# Substitutions in a minibinder against a DUF2853 family protein

The target was a DUF2853 family protein from Hyphomicrobiales.

Target sequence: MDHLADVKKYTSSVDEKAVQGLAKTYALVMSKADTRYVAASDPEEVTRVVENFCKKKLGRKESDADLANVVKAQCEKMKADRTKSRITVYYLIAEHFKALSMFHPK

Starting binder sequence: SNFASSISKREFRREVDALIKLLEEKVGDDEVVDHVKKTMEELINSDKPDVVRKMENFLRLIREVLKAH

A model of the two together, with the target as the first chain:
Amino acid sequence: MDHLADVKKYTSSVDEKAVQGLAKTYALVMSKADTRYVAASDPEEVTRVVENFCKKKLGRKESDADLANVVKAQCEKMKADRTKSRITVYYLIAEHFKALSMFHPK
Amino acid sequence: SNFASSISKREFRREVDALIKLLEEKVGDDEVVDHVKKTMEELINSDKPDVVRKMENFLRLIREVLKAH
Repeated sequence: MDHLADVKKYTSSVDEKAVQGLAKTYALVMSKADTRYVAASDPEEVTRVVENFCKKKLGRKESDADLANVVKAQCEKMKADRTKSRITVYYLIAEHFKALSMFHPK
Repeated sequence: SNFASSISKREFRREVDALIKLLEEKVGDDEVVDHVKKTMEELINSDKPDVVRKMENFLRLIREVLKAH
């Protein structure tokens, strides 16, 4: 899967190092079809993204409702795609919070 | 290798448990660790004829990810 090409569909001035770092970090999650994509219409999936990525990985302290709204808003940017790559969803969330540099390879 | 292709489920669990410790140190992401644990349990509980190949492929993938970190 070409993660950089997918991210470029939805945002500009793409941070290629962050795409690389996200793909590297989540390579194992991307290896299975049932965890590769984010089902934005499923409230349980949105909750998992809020808990695992927004709170645990990005360290966000906003309310659960505010974080869920951010996740949904980023997925809405991808509404043309029936299947939403977890890498691209996570990229857009990190971009929103200005946290892309967290994923730059060392 | 014929030796690698004959890994037992007990050996697989031992190998994955050791690799999980390295993933915690090098990747440091609970979603990734939980995914590896869940996938390990699915393979150990599988009766499908290709399970040995899948276990070996999964170990190879984890090791490749660790090398990249």

Every structure and binding outcome described here comes from computation rather than experiment.

## The binder's C-terminal helix

In the presence of L61E+H69N, predicted binding appeared greatly diminished relative to the starting binder, which remained the template for further mutants. N69 traded contact with target K24 for a hydrogen bond to target T25. E61 still lay against target L28, probably a poor place for a charge. Binder D29 also lost its salt bridge to target K57.

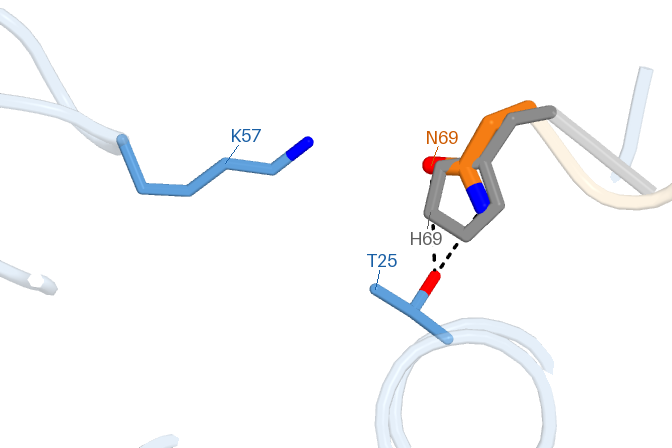
H69N near target T25 and K57, with the old binder overlaid on the new pose (old side chain gray, new orange, target residues blue). The close-ups each come from a single predicted structure, whose polar contacts are dashed; the text follows the consensus of the predictions, so the two can differ.

There was reason to expect that V65D+H69Y would make binding weaker, and it was set aside. Y69 lost the histidine's contact with target K24, while D65 put a carboxylate where valine had met target L28. Shielding that charge from water may have been costly.

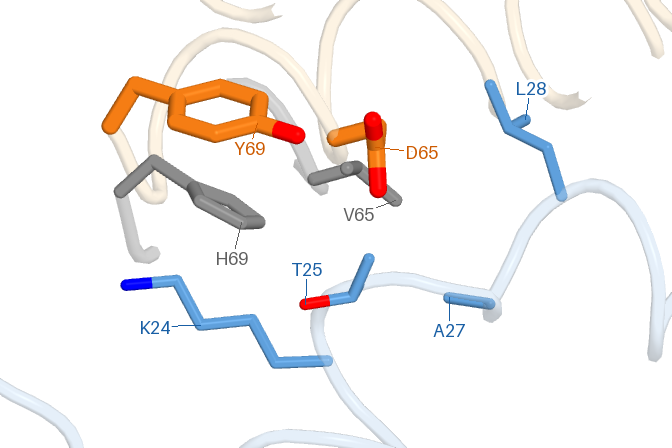
V65D+H69Y with target K24, T25, A27 and L28.

## The acidic stretch leading into helix 2

The thing to know about D30E+H69D is that it weakened the predicted interaction, leaving the template unchanged. E30 kept the salt bridge to target K56, and D69 turned a simple contact with target K24 into another. These contacts do not explain the decline, but they show that an added charge pair need not improve a model.

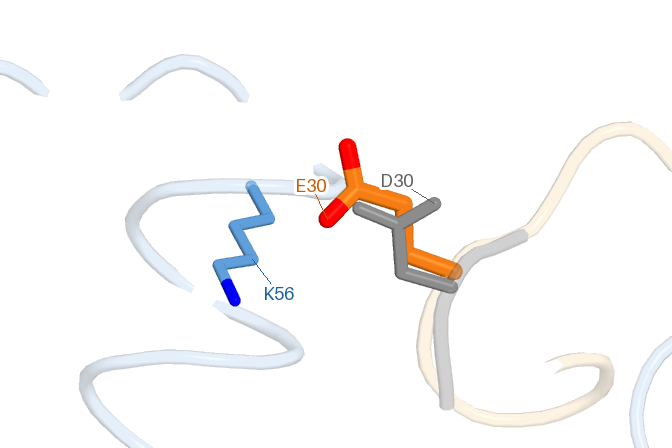
D30E beside target K56.

Mutant E31R+F58L was predicted to bind far more weakly and was dropped. It could not be placed reliably on the target. In the template, F58 only grazed target L28, whereas E31 touched target N52, hydrogen-bonded to target Y90 and paired with target R86. Reversing the charge opposite that arginine was the likelier problem.

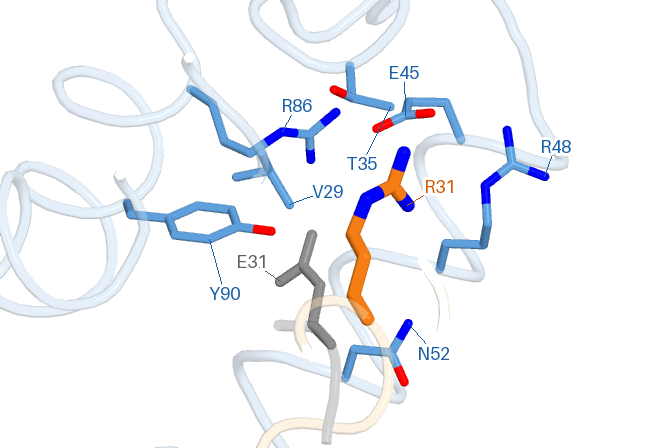
E31R with target V29, T35, E45, R48, N52, R86 and Y90.

With D29N+V65I present, predicted binding appeared greatly diminished, and this mutant was also discarded. Its placement was too uncertain to assign contacts. The template's D29 hydrogen-bonded to target Y26 and formed a salt bridge with target K57, which a neutral asparagine cannot do. The larger isoleucine, replacing a valine beside target L28, may also have contributed.

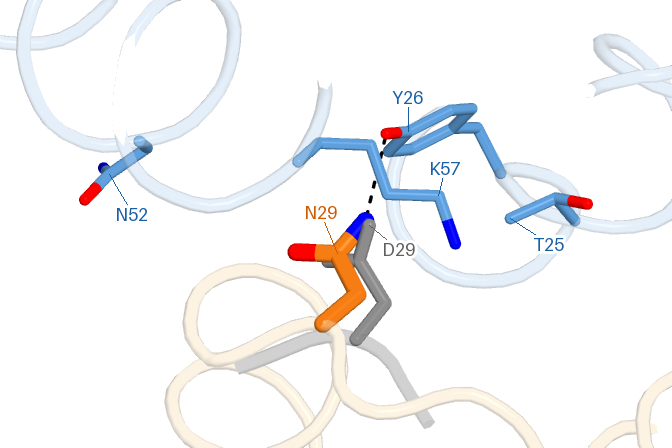
D29N with target T25, Y26, N52 and K57.

## The surface around target L28

There was reason to expect that H35F+V65F would make binding stronger, and it became the new template. In helix 2, F35 gave up the histidine's hydrogen bond to the backbone of target L28 but stayed against target L28, V29, K32 and T35. In helix 3, F65 reached beyond target L28 to T25 and A27, and binder H69 gained a hydrogen bond to the backbone of target K24. Better nonpolar coverage plausibly outweighed the lost bond, though neither ring was tested alone.

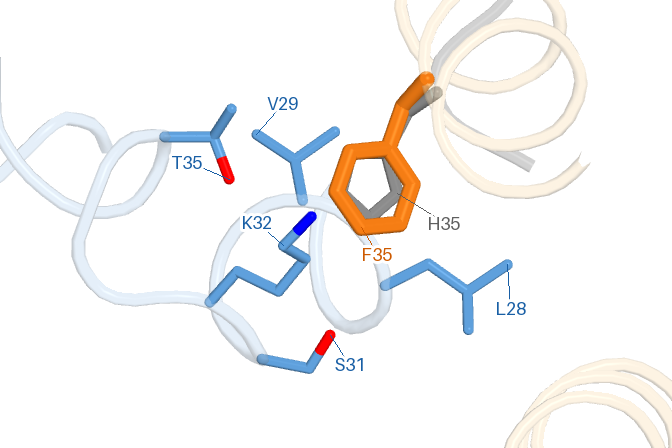
H35F with target L28, V29, S31, K32 and T35.

The thing to know about F35L+E42D is that it sharply weakened the modelled interaction, so it was not kept. L35 touched the same target residues as phenylalanine, though perhaps less fully. Further along helix 2, the shorter D42 lost the salt bridge to target K32, suggesting that reach mattered as well as charge.

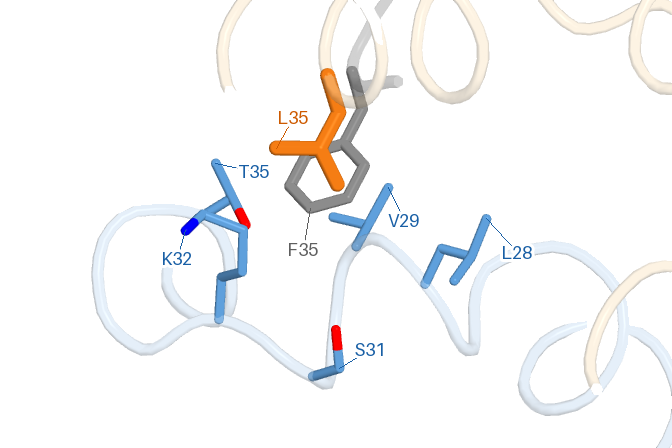
F35L with target L28, V29, S31, K32 and T35.

Mutant L23V+V27Y showed greatly diminished binding in the prediction and was dropped. Both helix 1 positions had been marginal: V23 lost a faint contact with target L28, while Y27 settled against target T25. Nearby, binder D29 lost its bonds to target Y26 and K57, so the bulky tyrosine may have disturbed the adjoining loop.

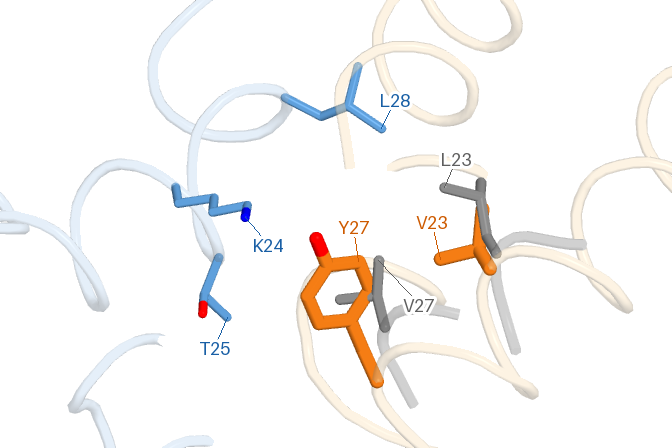
L23V+V27Y with target K24, T25 and L28.

In the presence of D29E+F35T, predicted binding appeared diminished, and the template stood. E29 left target Y26 and K57 for target K56, while binder D30 switched from that lysine to target K57. The small T35 still met target V29 and K32 but no longer target L28 or T35. The charges had found new partners, but nonpolar coverage had apparently shrunk.

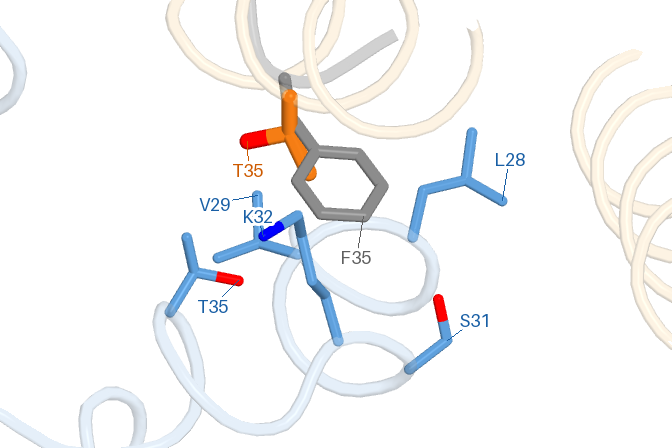
F35T with target L28, V29, S31, K32 and T35.

## Polar and nonpolar sites across the helices

There was reason to expect that E31S+F65Y would make binding much weaker, and it was set aside. S31 still hydrogen-bonded to target Y90 but lost target N52 and the salt bridge to target R86. Y65 gained a hydrogen bond to the backbone of target T25 while leaving target A27. Hydroxyl groups seemed poor compensation for the missing charge pair.

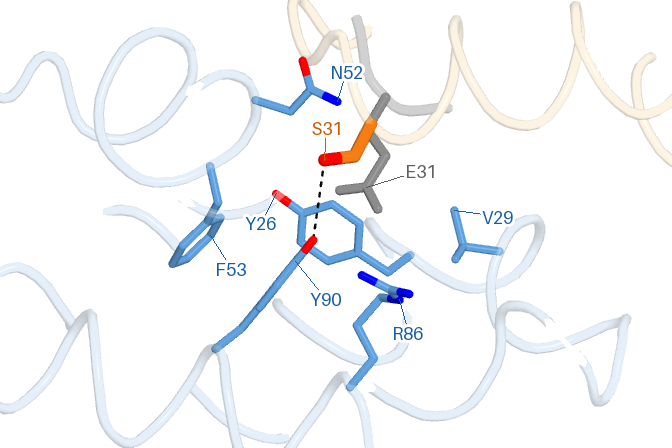
E31S with target Y26, V29, N52, F53, R86 and Y90.

The thing to know about F35Y+A68M is that it greatly weakened the predicted interaction, so neither substitution was retained. Y35 kept the ring's contacts and added a hydrogen bond to target S31, and M68 preserved a backbone hydrogen bond to target K24. Binder L61 lost touch with target L28, but the contacts hardly account for so large a decline.

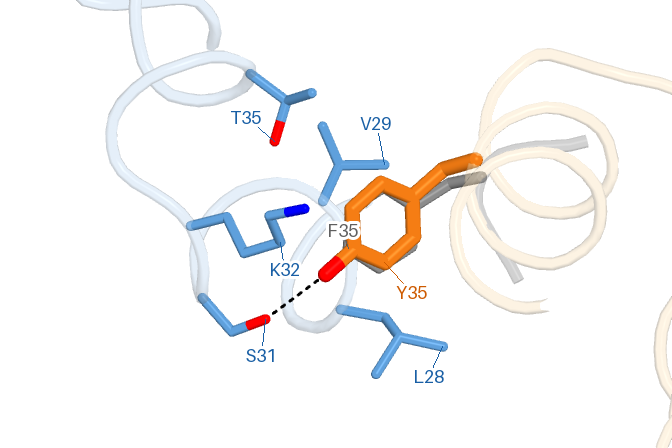
F35Y with target L28, V29, S31, K32 and T35.

Mutant L22E+L23I showed enhanced binding in the prediction and became the template, with F35 and F65 carried along. Position 22 made no lasting contact as either residue, and I23 merely brushed target L28, as leucine had. The contacts offer no explanation; an effect on helix 1 or on overall charge is possible.

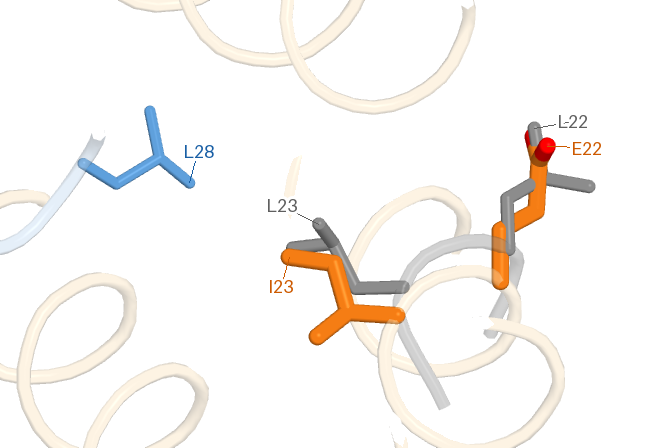
L22E+L23I with target L28.

With E31R+F35E present, predicted binding appeared greatly diminished, and the mutant was discarded. R31 lost the glutamate's bonds to target R86 and Y90 and sat near the positive charges of target R48 and R86. E35 paired with target K32 but left target L28 and approached the negative target D34. Repulsion at both sites probably contributed.

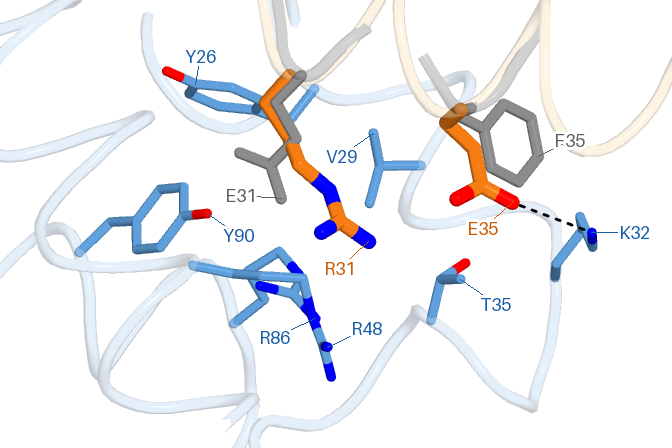
E31R+F35E with target Y26, V29, K32, T35, R48, R86 and Y90.

There was reason to expect that F65V+K67A would leave binding about the same, so the template was retained. V65 kept target A27 and L28 but lost target T25, which binder V27 and D29 now touched. Position 67 had no persistent contact before or after. This hinted that the ring at 65 was dispensable and that F35 had mattered more in the earlier gain, though the accompanying substitutions left this unproven.

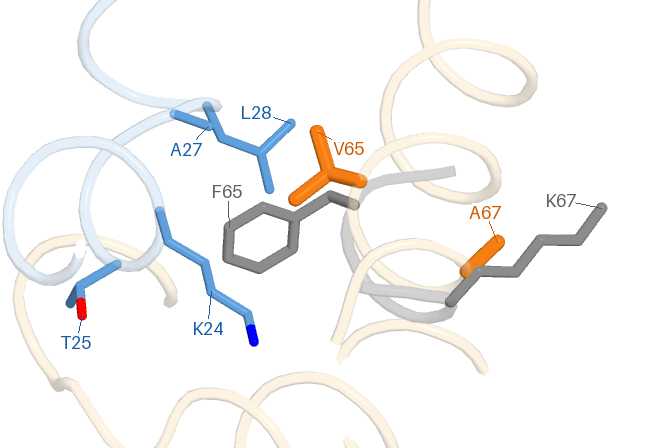
F65V+K67A with target K24, T25, A27 and L28.

## The loop and helix 2 opposite the target's basic residues

The thing to know about D29P+D34Q is that it weakened the modelled interaction and was not kept. P29 lost the aspartate's bonds to target Y26 and K57, and Q34 lost a marginal contact with target N52. Binder D30 also lost its salt bridge to target K56, perhaps because proline constrained the loop.

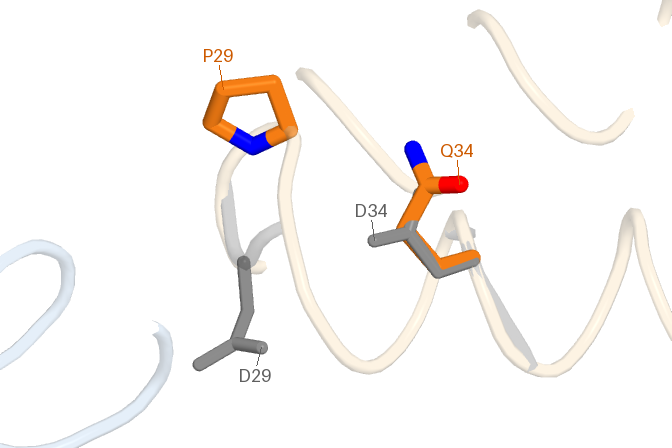
D29P+D34Q, with the old binder overlaid on the new pose and no target residue close enough to draw.

Mutant D29P+E31D was predicted to bind far more weakly and was dropped. P29 again gave up target Y26 and K57, only skimming target K56. D31 hydrogen-bonded to target N52 and Y90 but no longer paired with target R86. The larger decline than in the previous proline mutant suggested that aspartate was too short for position 31.

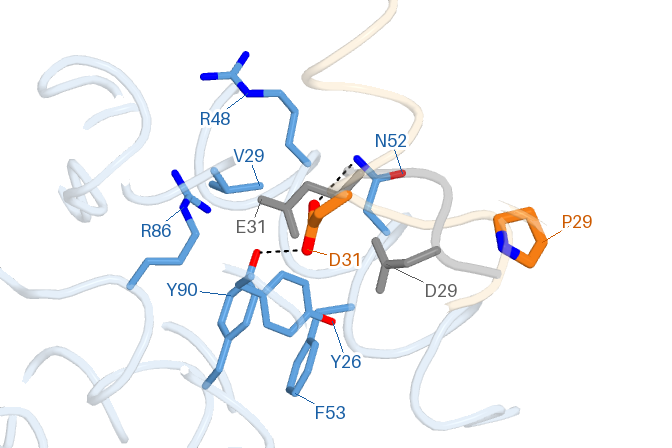
D29P+E31D with target Y26, V29, R48, N52, F53, R86 and Y90.

In the presence of D30Q+F35E, predicted binding appeared diminished, and the template stood. Q30 touched target N52 and K56 but could not maintain the salt bridge to the lysine. E35 again traded target L28 for a charge pair with target K32, close to target D34. The decline was milder than with E31R+F35E, consistent with position 31 being more sensitive than position 30.

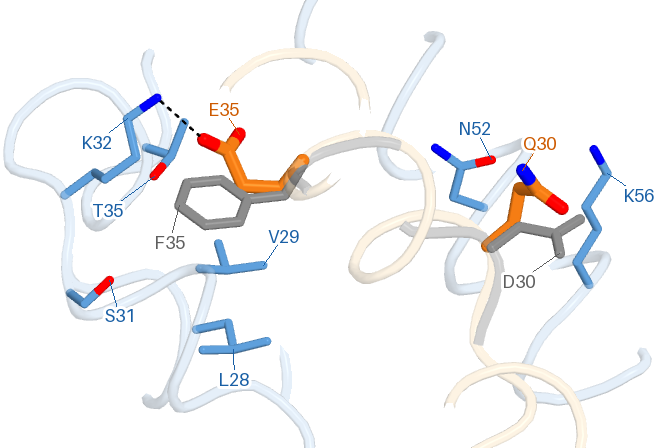
D30Q+F35E with target L28, V29, S31, K32, T35, N52 and K56.

There was reason to expect that E31N+E42M would make binding much weaker, and it was set aside. N31 stayed against target Y26 and N52 and hydrogen-bonded to target Y90, but lost target R86. M42 only grazed target K32. Each neutral side chain had removed a salt bridge, which probably explained the decline.

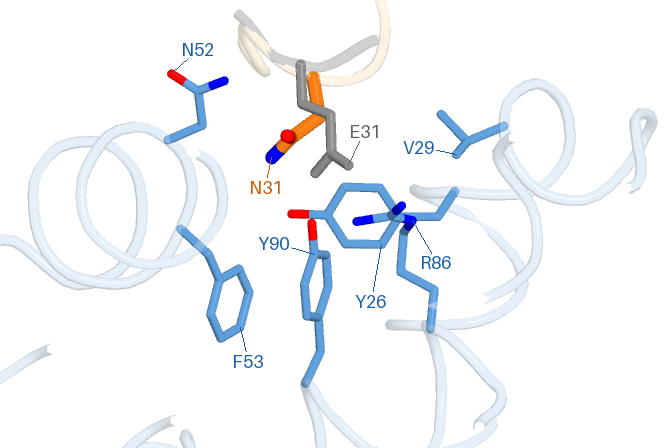
E31N with target Y26, V29, N52, F53, R86 and Y90.

## The interface as a whole

The best design carried L22E+L23I+H35F+V65F. It had a confidently modelled interface and was predicted to bind far better than the starting binder.

Final binder sequence: SNFASSISKREFRREVDALIKEIEEKVGDDEVVDFVKKTMEELINSDKPDVVRKMENFLRLIREFLKAH

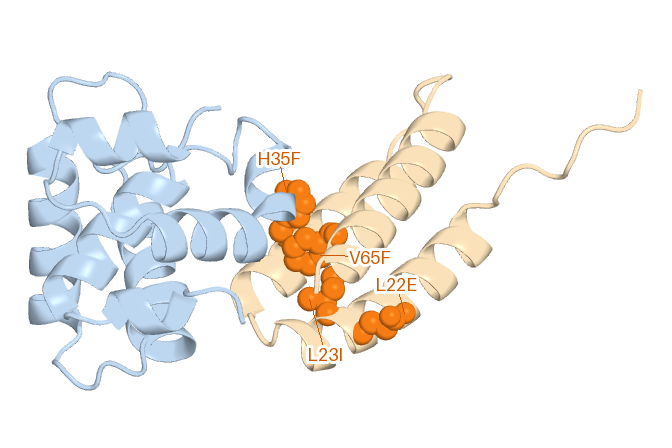
The final complex, with the target pale blue, the binder pale orange and side chains that differ from the start as orange spheres.

The predictions favor nonpolar contact around target L28, although all the evidence came from paired substitutions. Phenylalanine suited binder position 35, against target L28, V29, K32 and T35; mutants with leucine, threonine, tyrosine or glutamate there all fared worse. Binder L61 and either phenylalanine or valine at 65 completed this patch, with V32 resting against target Y26. At the edge, binder A68 and H69 met target K24, while E22 and I23 were favored together for reasons that remained unclear.

The predictions also favor acidic side chains of the right length facing the target's basic residues. Binder E31, paired with target R86 and hydrogen-bonded to target Y90, looked the most demanding: every mutant that replaced it fared far worse. Binder D29 served target Y26 and K57, D30 served target K56, and E42 reached target K32. The changes to avoid, by these models, are shortening, neutralizing or reversing those acids, putting proline in the loop at 29, and placing a charge against target L28.